# Editing a minibinder against the UPF0235 protein ACP_2305

The starting design is a 64-residue minibinder modelled against the UPF0235 protein ACP_2305 from Acidobacterium capsulatum. Every structure and binding effect here is a computed prediction and may be mistaken.

Target sequence: MIPAGLVRETPTGAVLAVRVTPRASRSSFQGVLEKEGQTMLRVALHAPPIDGRANEELLDFLARQLDLPGSSLEIIRGLQSREKLVRMTGMSVKELESLLLPLLRRFLTAQA

Starting design: MSRIFRRRFRDPEEAYRAYREWKRRPGGADPAALRSIFLRQLRRRGYSPEFVERLARKMERGEQ

Modelled complex:
């Protein structure tokens, strides 16, 4: 079960909330974070925290993990922040959650 | 970037074989969501409505 608040519906596609940790040894999912009522997917990235590089790496990493074209992903908020919103163009929340669940299951199994 | 969507499929049968490859995922996913996502990506890449409809029919038959 994908946690409430991690993914939101918008008219142009489902939006995923992300918290980036730069300068990691490799790109990876790190778990789910709740901060001040906001649920975010933690993503470690190798790139330094220079906006253009980390942003490009984030989108590339997500596209590879979801097996989607990069053109279907866009950062719509937080270009200069570690907390970002990424839209999957034209995708419903149900569709995005279906792709995310197998990738995040190990972080979500504590609630059996 | 997904390798599957870089390909240009000549007919719906070829696209269906690629879809079967693309939908295989550790832990699985909702088949209806996978069909919808793949068809949407082909529409966005300019495949005709007829092509997409023929592919959708193959997907439905293959899942019965």
């Amino acid at each position: 079960m994908i946690p409430a608040g991690l993914v939101r519906e918008t008219p142009t596609g489902a939006v995923l909330a992300v918290r980036v940790t730069p300068r990691a040894s490799r790109s990876s999912f790190q778990g789910v974070l709740e901060k001040e009522g906001q649920t975010m997917l933690r993503v470690a990235l190798h790139a330094p925290p220079i906006d253009g590089r980390a942003n490009e790496e984030l989108l590339d990493f997500l596209a590879r993990q979801l097996d989607l074209p990069g053109s279907s992903l866009e950062i719509i908020r937080g270009l200069q922040s570690r907390e970002k919103l990424v839209r999957m163009t034209g995708m419903s929340v149900k569709e995005l959650e279906s792709l995310l669940l197998p990738l995040l299951r190990r972080f979500l199994t504590a609630q059996a | 970037m997904s390798r599957i969507f870089r390909r240009r499929f000549r007919d719906p049968e070829e696209a269906y074989r690629a879809y079967r490859e693309w939908k295989r995922r550790p832990g699985g996913a909702d088949p209806a969501a996978l069909r919808s996502i793949f068809l949407r990506q082909l529409r966005r890449r300019g495949y005709s409505p007829e092509f997409v409809e023929r592919l959708a029919r193959k997907m439905e038959r293959g899942e019965q």

The binder's N-terminal loop, Trp22 in its first helix and Arg25 in the loop that follows gather around the target's Leu66 to Pro69. Its second helix lies against the target's Thr89 to Met91 and the helix carrying Glu95 and Leu99. Every edit changes a binder residue, and each candidate is built from and compared with the current lead, initially this design.

## Candidate 1

What follows from p.Ser2Leu in the N-terminal loop and p.Ile37His in the second helix?

Result: The candidate is a far poorer predicted binder, with no reliable placement on the target. Leucine lacks the hydroxyl that Ser2 offers the target's Asp67, while polar histidine probably suits the target's greasy Met91 and Leu99 less than isoleucine does. Either edit could be responsible.

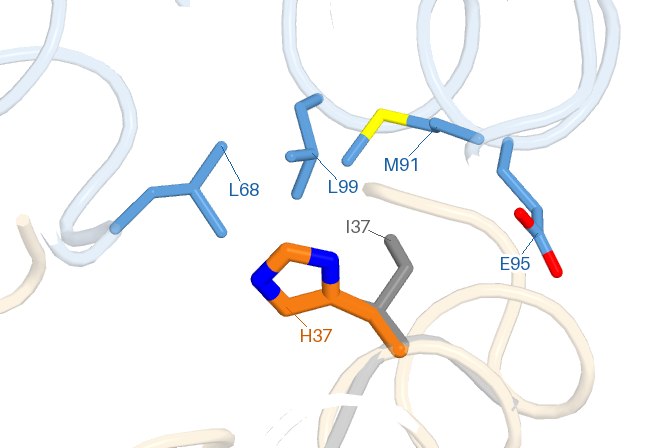
Binder edit p.Ile37His near the target's Met91, Glu95 and Leu99, with the old side chain gray, the new one orange and target residues blue. These views use one predicted model apiece and draw its polar contacts as dashes; the text goes by what most predictions agree on, which may be fewer bonds.

## Candidate 2

How does the loop edit p.Pro26Tyr fare alongside p.Ile37Glu?

Result: The pair is predicted to be very harmful, leaving the docking uncertain. Pro26 only grazes the target's Pro102, though its rigidity may shape the loop. Glu37 would bring a negative charge to a largely nonpolar patch beside the target's Glu95, a plausible source of repulsion.

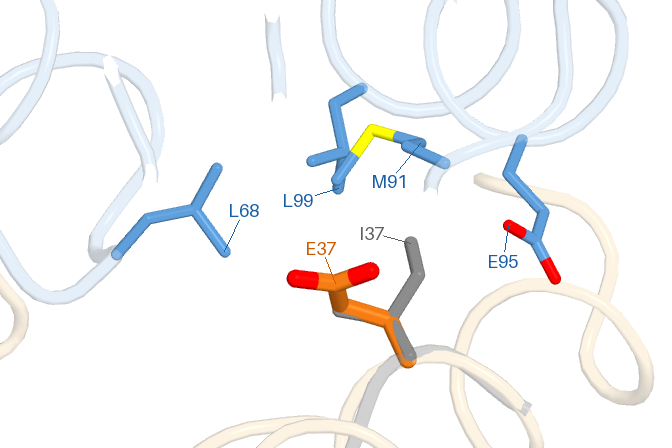
Binder edit p.Ile37Glu with the target's Met91, Glu95 and Leu99.

## Candidate 3

What happens with p.Ala29Ser in that loop and p.Arg40Thr in the second helix?

Result: This is a much poorer predicted binder, without a dependable pose. Ala29 rests on the target's Ser98, while Arg40 hydrogen-bonds to the target's Gly90 backbone and forms a salt bridge with Glu95. Short, neutral threonine cannot make that bridge, which may explain part of the loss.

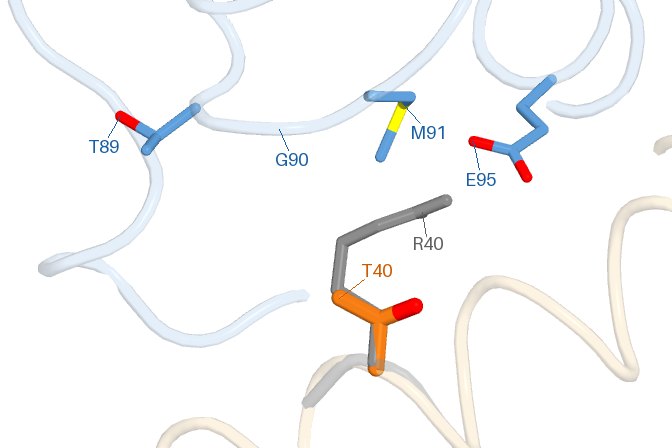
Binder edit p.Arg40Thr with the target's Gly90 and Glu95.

## Candidate 4

What does p.Arg44Lys do, one helical turn further on?

Result: The edit is predicted to be severely harmful, and no convincing complex emerges. Arg44 hydrogen-bonds to the target's Ser71 backbone and lies against Ser72 and Thr89. Lysine keeps the charge, so a positive charge alone is evidently not enough here.

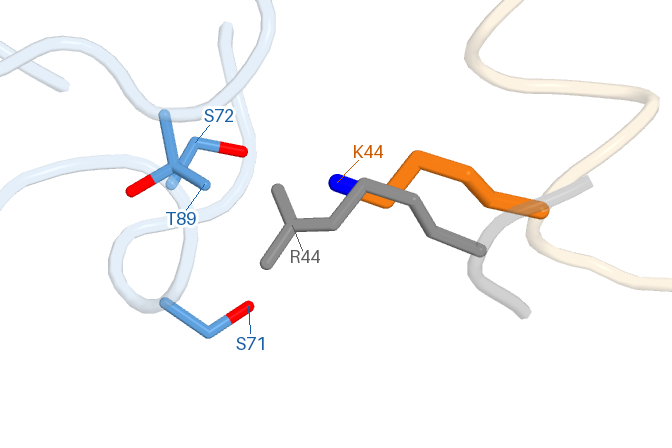
Binder edit p.Arg44Lys with the target's Ser71, Ser72 and Thr89.

## Candidate 5

How do p.Ile37Phe and p.Gln41Ile affect the second helix?

Result: Together they give a far poorer predicted binder whose position is unresolved. Phenylalanine may be too bulky for Ile37's place against the target's Met91 and Leu99. Isoleucine also replaces flexible Gln41 with a branched side chain beside the target's Pro69, and the two effects cannot be separated.

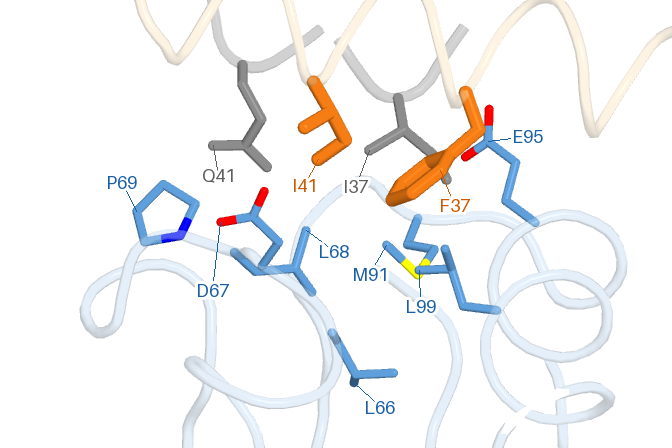
Binder edits p.Ile37Phe and p.Gln41Ile with the target's Pro69, Met91 and Leu99.

## Candidate 6

What comes of combining p.Arg40Lys with p.Arg44Met on the same helix?

Result: The candidate is a far better predicted binder and becomes the current lead. Lys40 keeps the hydrogen bond to the target's Gly90 backbone and the Glu95 salt bridge, and now packs against Glu95 instead of Gly90. Met44 gives up the target's Ser71 and Ser72 but stays against Thr89. An uncharged chain may suit threonine's methyl group and ease the crowding of positive charges on the helix, but neither edit can be credited alone.

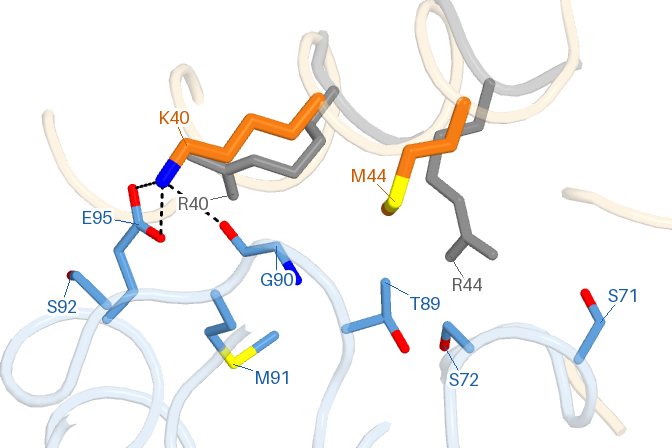
Binder edits p.Arg40Lys and p.Arg44Met with the target's Thr89, Gly90 and Glu95.

## Candidate 7

What is the effect of p.Trp22His in the first helix?

Result: It is predicted to be very harmful, with no trustworthy pose remaining. Trp22 covers the target's Asp67 and hydrogen-bonds to its backbone. Histidine can also donate a hydrogen bond, but its smaller ring probably lacks the reach and surface.

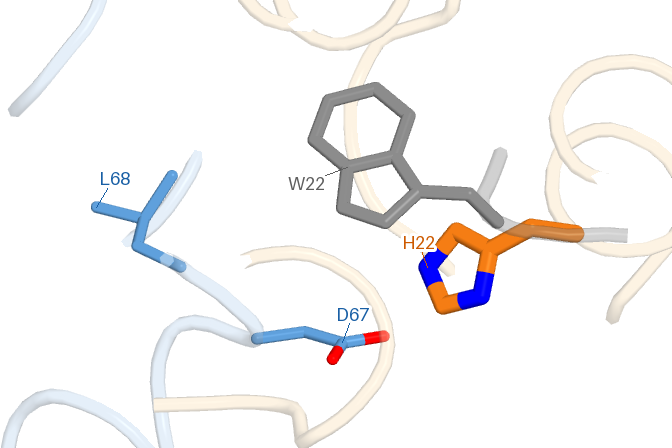
Binder edit p.Trp22His with the target's Asp67 and Leu68.

## Candidate 8

How do the loop edits p.Met1Tyr and p.Ala29Gln turn out?

Result: They make a much poorer predicted binder. In the current lead, both positions only brush the target. Tyr1 now hydrogen-bonds through its backbone to the target's Asp60, and Gln29 meets the target's Pro102. The binder's Ser2, Trp22 and Gln41 also gain contacts, so the interface offers no clear explanation for the decline.

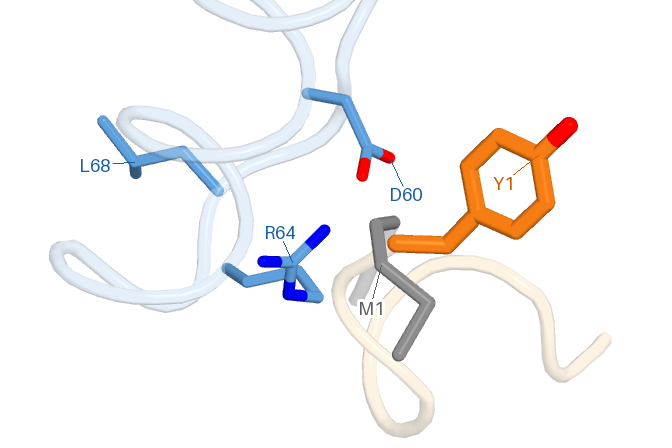
Binder edit p.Met1Tyr with the target's Asp60, Arg64 and Leu68.

## Candidate 9

What happens when p.Trp22Phe and p.Ile37Leu alter one residue in each helix?

Result: The combination is predicted to be strongly harmful, and the binder finds no settled position. Phenylalanine lacks the ring NH that tryptophan offers the target's Asp67 backbone. Leucine stays hydrophobic but branches differently, which might disturb the fit against the target's Met91 and Leu99.

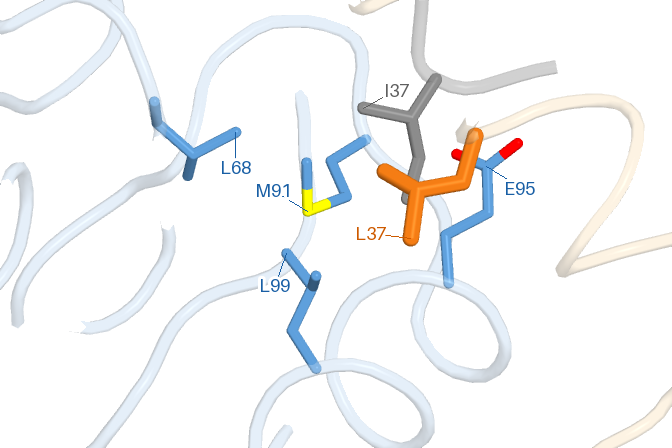
Binder edit p.Ile37Leu with the target's Met91, Glu95 and Leu99.

## Candidate 10

What do p.Ala33Gly and p.Ser36Leu do early in the second helix?

Result: A far poorer predicted binder emerges, its placement in doubt. Ala33 nestles against the target's Glu95, and Ser36 hydrogen-bonds to it. Glycine removes a methyl group and tends to loosen helices, while leucine removes the hydroxyl, so both changes may weaken the hold on this glutamate.

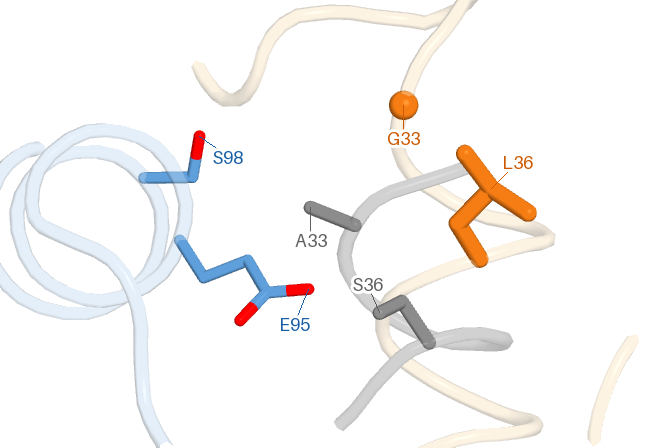
Binder edits p.Ala33Gly and p.Ser36Leu with the target's Glu95 and Ser98.

## Candidate 11

How does the second helix respond to p.Met44Ala?

Result: The edit is predicted to be harmful. Met44 leans on the target's Thr89, whereas alanine makes no lasting contact. Reach seems to matter, though the earlier lysine suggests that length alone is insufficient.

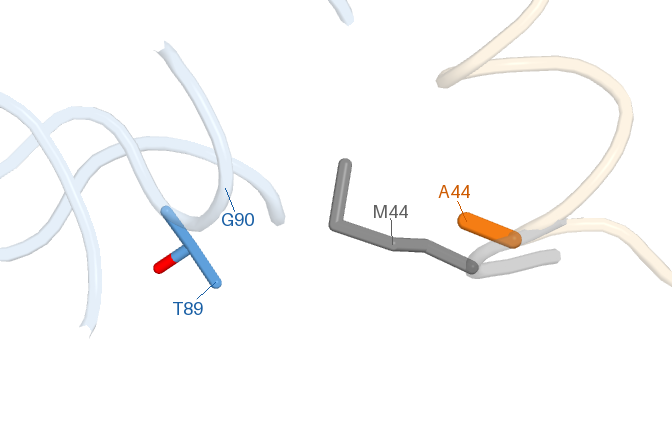
Binder edit p.Met44Ala with the target's Thr89 and Gly90.

## Candidate 12

What follows from the neighbouring edits p.Lys40Arg and p.Gln41His?

Result: The candidate is a much poorer predicted binder and cannot be placed with confidence. Arginine reaches the target's Gly90 and Glu95 in the starting design, so it is capable of lysine's polar contacts. Histidine may sit awkwardly on the target's Pro69, or arginine may fit less well alongside Met44.

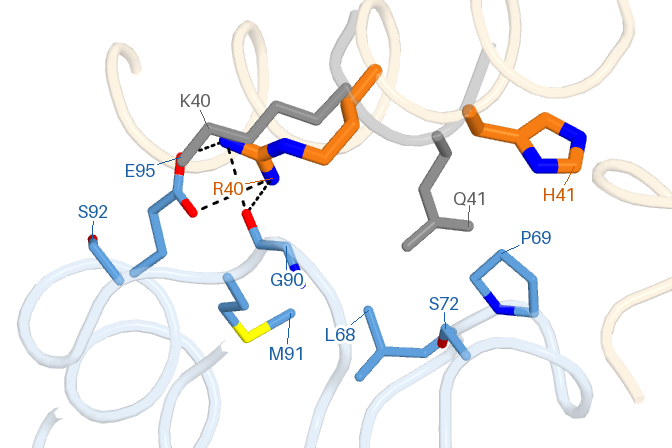
Binder edits p.Lys40Arg and p.Gln41His with the target's Pro69, Gly90 and Glu95.

## Candidate 13

How do p.Ala33Ser and p.Ile37Val fare, a helical turn apart?

Result: They are predicted to be very harmful, leaving no credible binding pose. Serine adds polarity where Ala33 meets the target's Glu95, and valine, one carbon smaller than isoleucine, may leave a gap at the target's Met91 and Leu99. Ile37 changes only in paired edits, so its importance remains an inference.

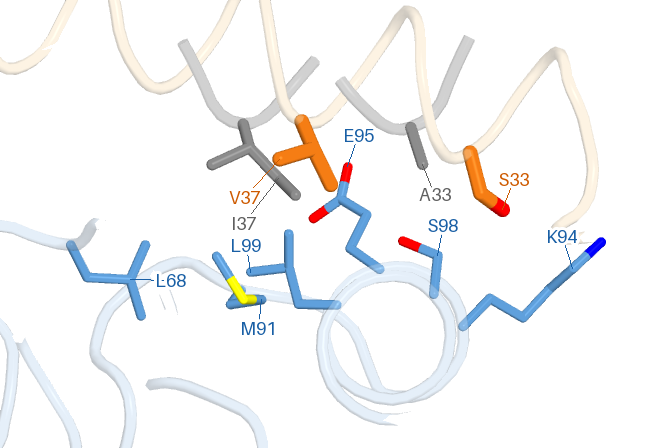
Binder edits p.Ile37Val and p.Ala33Ser with the target's Met91, Glu95 and Leu99.

## Candidate 14

What does p.Phe5Trp do in the N-terminal loop?

Result: The edit is predicted to be helpful and joins Lys40 and Met44 in the current lead. Phe5 rests on the target's Pro69, while tryptophan also covers Leu68 and hydrogen-bonds to the Asp67 backbone. The binder's Ser2 loses its packing on Asp67 and Leu68 and its backbone hydrogen bond with Leu68. The larger ring and its NH apparently more than compensate.

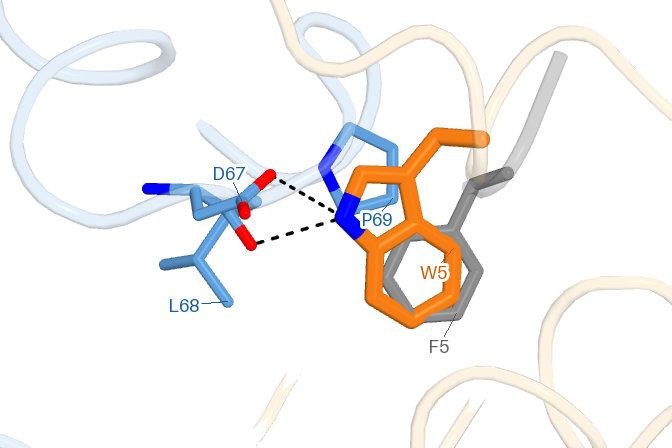
Binder edit p.Phe5Trp with the target's Asp67, Leu68 and Pro69.

## Candidate 15

What is the effect of p.Gln41Phe in the second helix?

Result: This candidate is a poorer predicted binder. Gln41 packs against the target's Pro69, and phenylalanine extends that to Leu68, Ser72 and Met91. However, the binder's Met44 loses touch with the target's Thr89, suggesting that the ring gains surface at a neighbour's expense.

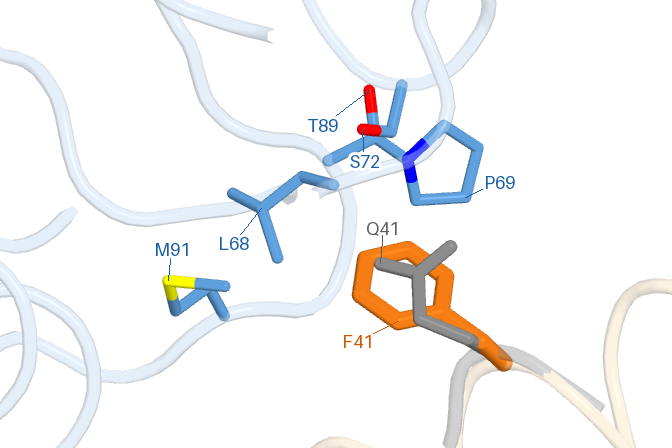
Binder edit p.Gln41Phe with the target's Leu68, Pro69, Ser72 and Met91.

## Candidate 16

How does p.Arg25Val fare in the loop after the first helix?

Result: It is predicted to be harmful. Arg25 hydrogen-bonds to the target's Leu66 backbone, whereas short, nonpolar valine merely skims Asp67. The missing bond is the likely cost.

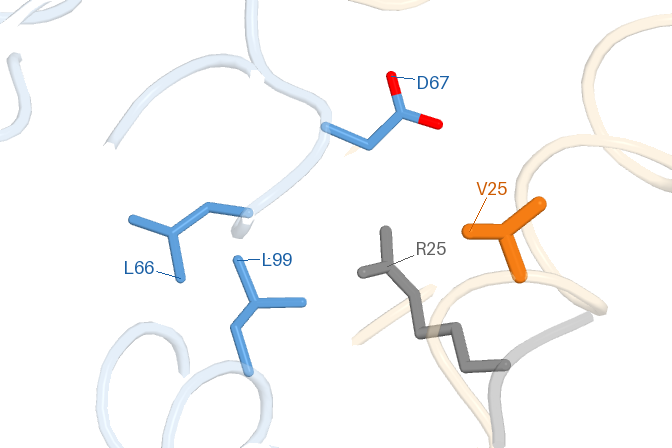
Binder edit p.Arg25Val with the target's Leu66 and Asp67.

## Candidate 17

What about p.Arg25Gln at the same position?

Result: Glutamine gives a poorer predicted binder. It only brushes the target's Leu66, Asp67 and Leu99, without arginine's hydrogen bond, perhaps because it is shorter. A new bond from the binder's Ser2 backbone to the target's Asp67 does not make up the difference.

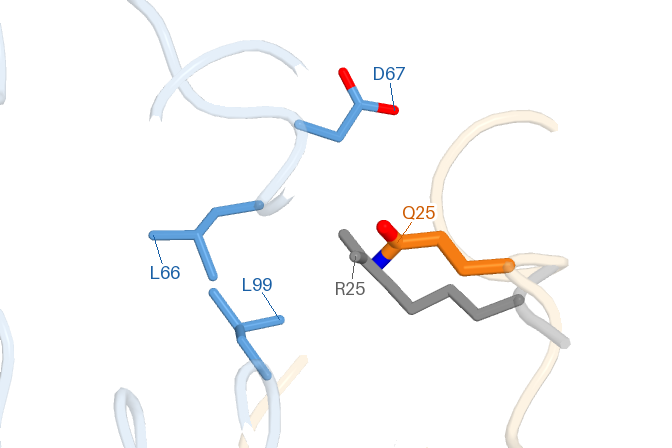
Binder edit p.Arg25Gln with the target's Leu66, Asp67 and Leu99.

## Candidate 18

And what does p.Arg25His do there?

Result: Histidine is predicted to be harmful too. Its ring settles against the target's Asp67 but misses the Leu66 backbone. All three replacements lose that hydrogen bond, suggesting that arginine's length and charged tip suit this spot.

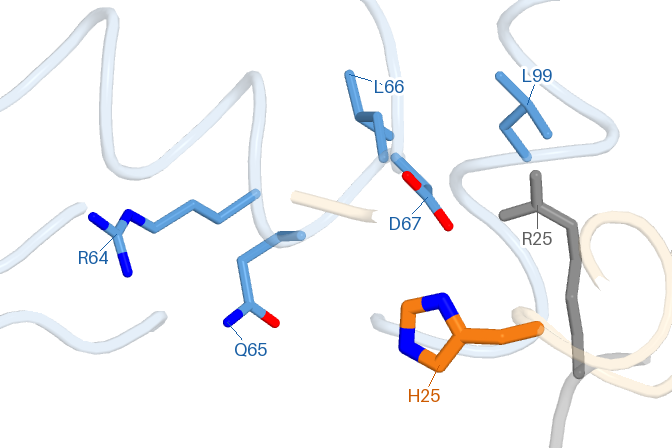
Binder edit p.Arg25His with the target's Leu66 and Asp67.

## Candidate 19

What happens with p.Lys40Ala in the second helix?

Result: The candidate is a poorer predicted binder. Alanine hardly reaches the target's Gly90, losing both lysine's hydrogen bond there and its salt bridge and packing with Glu95. This site appears to reward a long, positively charged side chain.

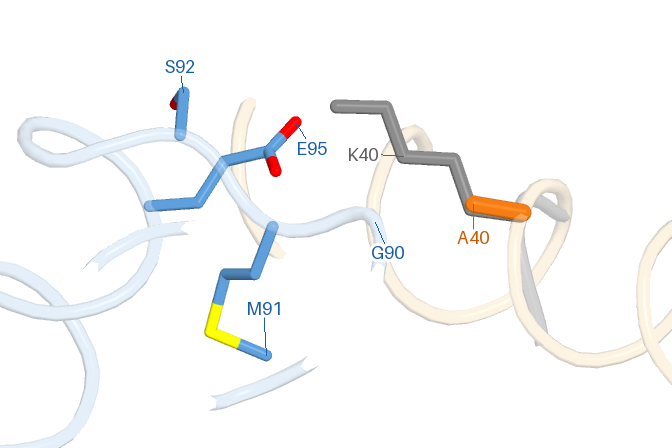
Binder edit p.Lys40Ala with the target's Gly90 and Glu95.

## The final design and what the target wants

Candidate 14 is the best overall, carrying p.Phe5Trp, p.Arg40Lys and p.Arg44Met. It is a far better predicted binder than the starting design, and its interface is modelled with confidence.

Final design: MSRIWRRRFRDPEEAYRAYREWKRRPGGADPAALRSIFLKQLRMRGYSPEFVERLARKMERGEQ

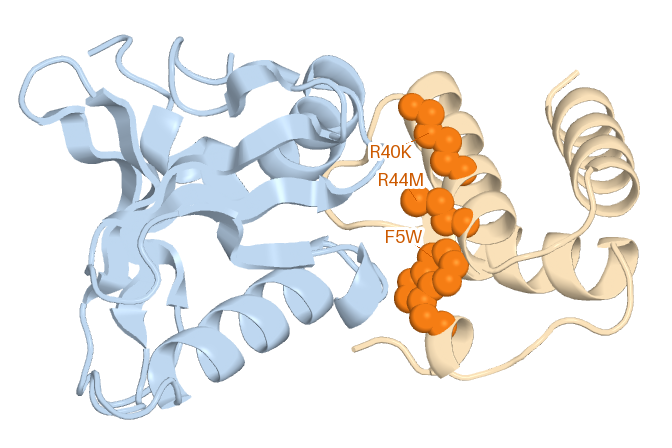
The whole final complex, with the target pale blue, the binder pale orange and side chains that differ from the start as orange spheres.

Along the target's Leu66 to Pro69, the predictions favor side chains that hydrogen-bond to exposed backbone. The binder's Trp5 and Trp22 do this at Asp67 while supplying broad rings for packing, and Arg25 reaches Leu66. Ser2 adds a hydrogen bond to Asp67.

On the binder's second helix, they favor long, positive Lys40 for the target's Gly90 and Glu95, and long, uncharged Met44 for Thr89. They also support keeping flexible Gln41 beside the target's Pro69. On the weaker evidence of paired edits, they favor small Ala33 and hydrogen-bonding Ser36 at the target's Glu95, and hydrophobic Ile37 against Met91 and Leu99.

The predictions argue against shrinking the side chains at binder positions 22, 25 or 44, removing the charge at 40, placing lysine at 44 or adding a bulky ring at 41. Extra contacts alone are a poor guide, since a candidate can gain several and still be a poorer predicted binder.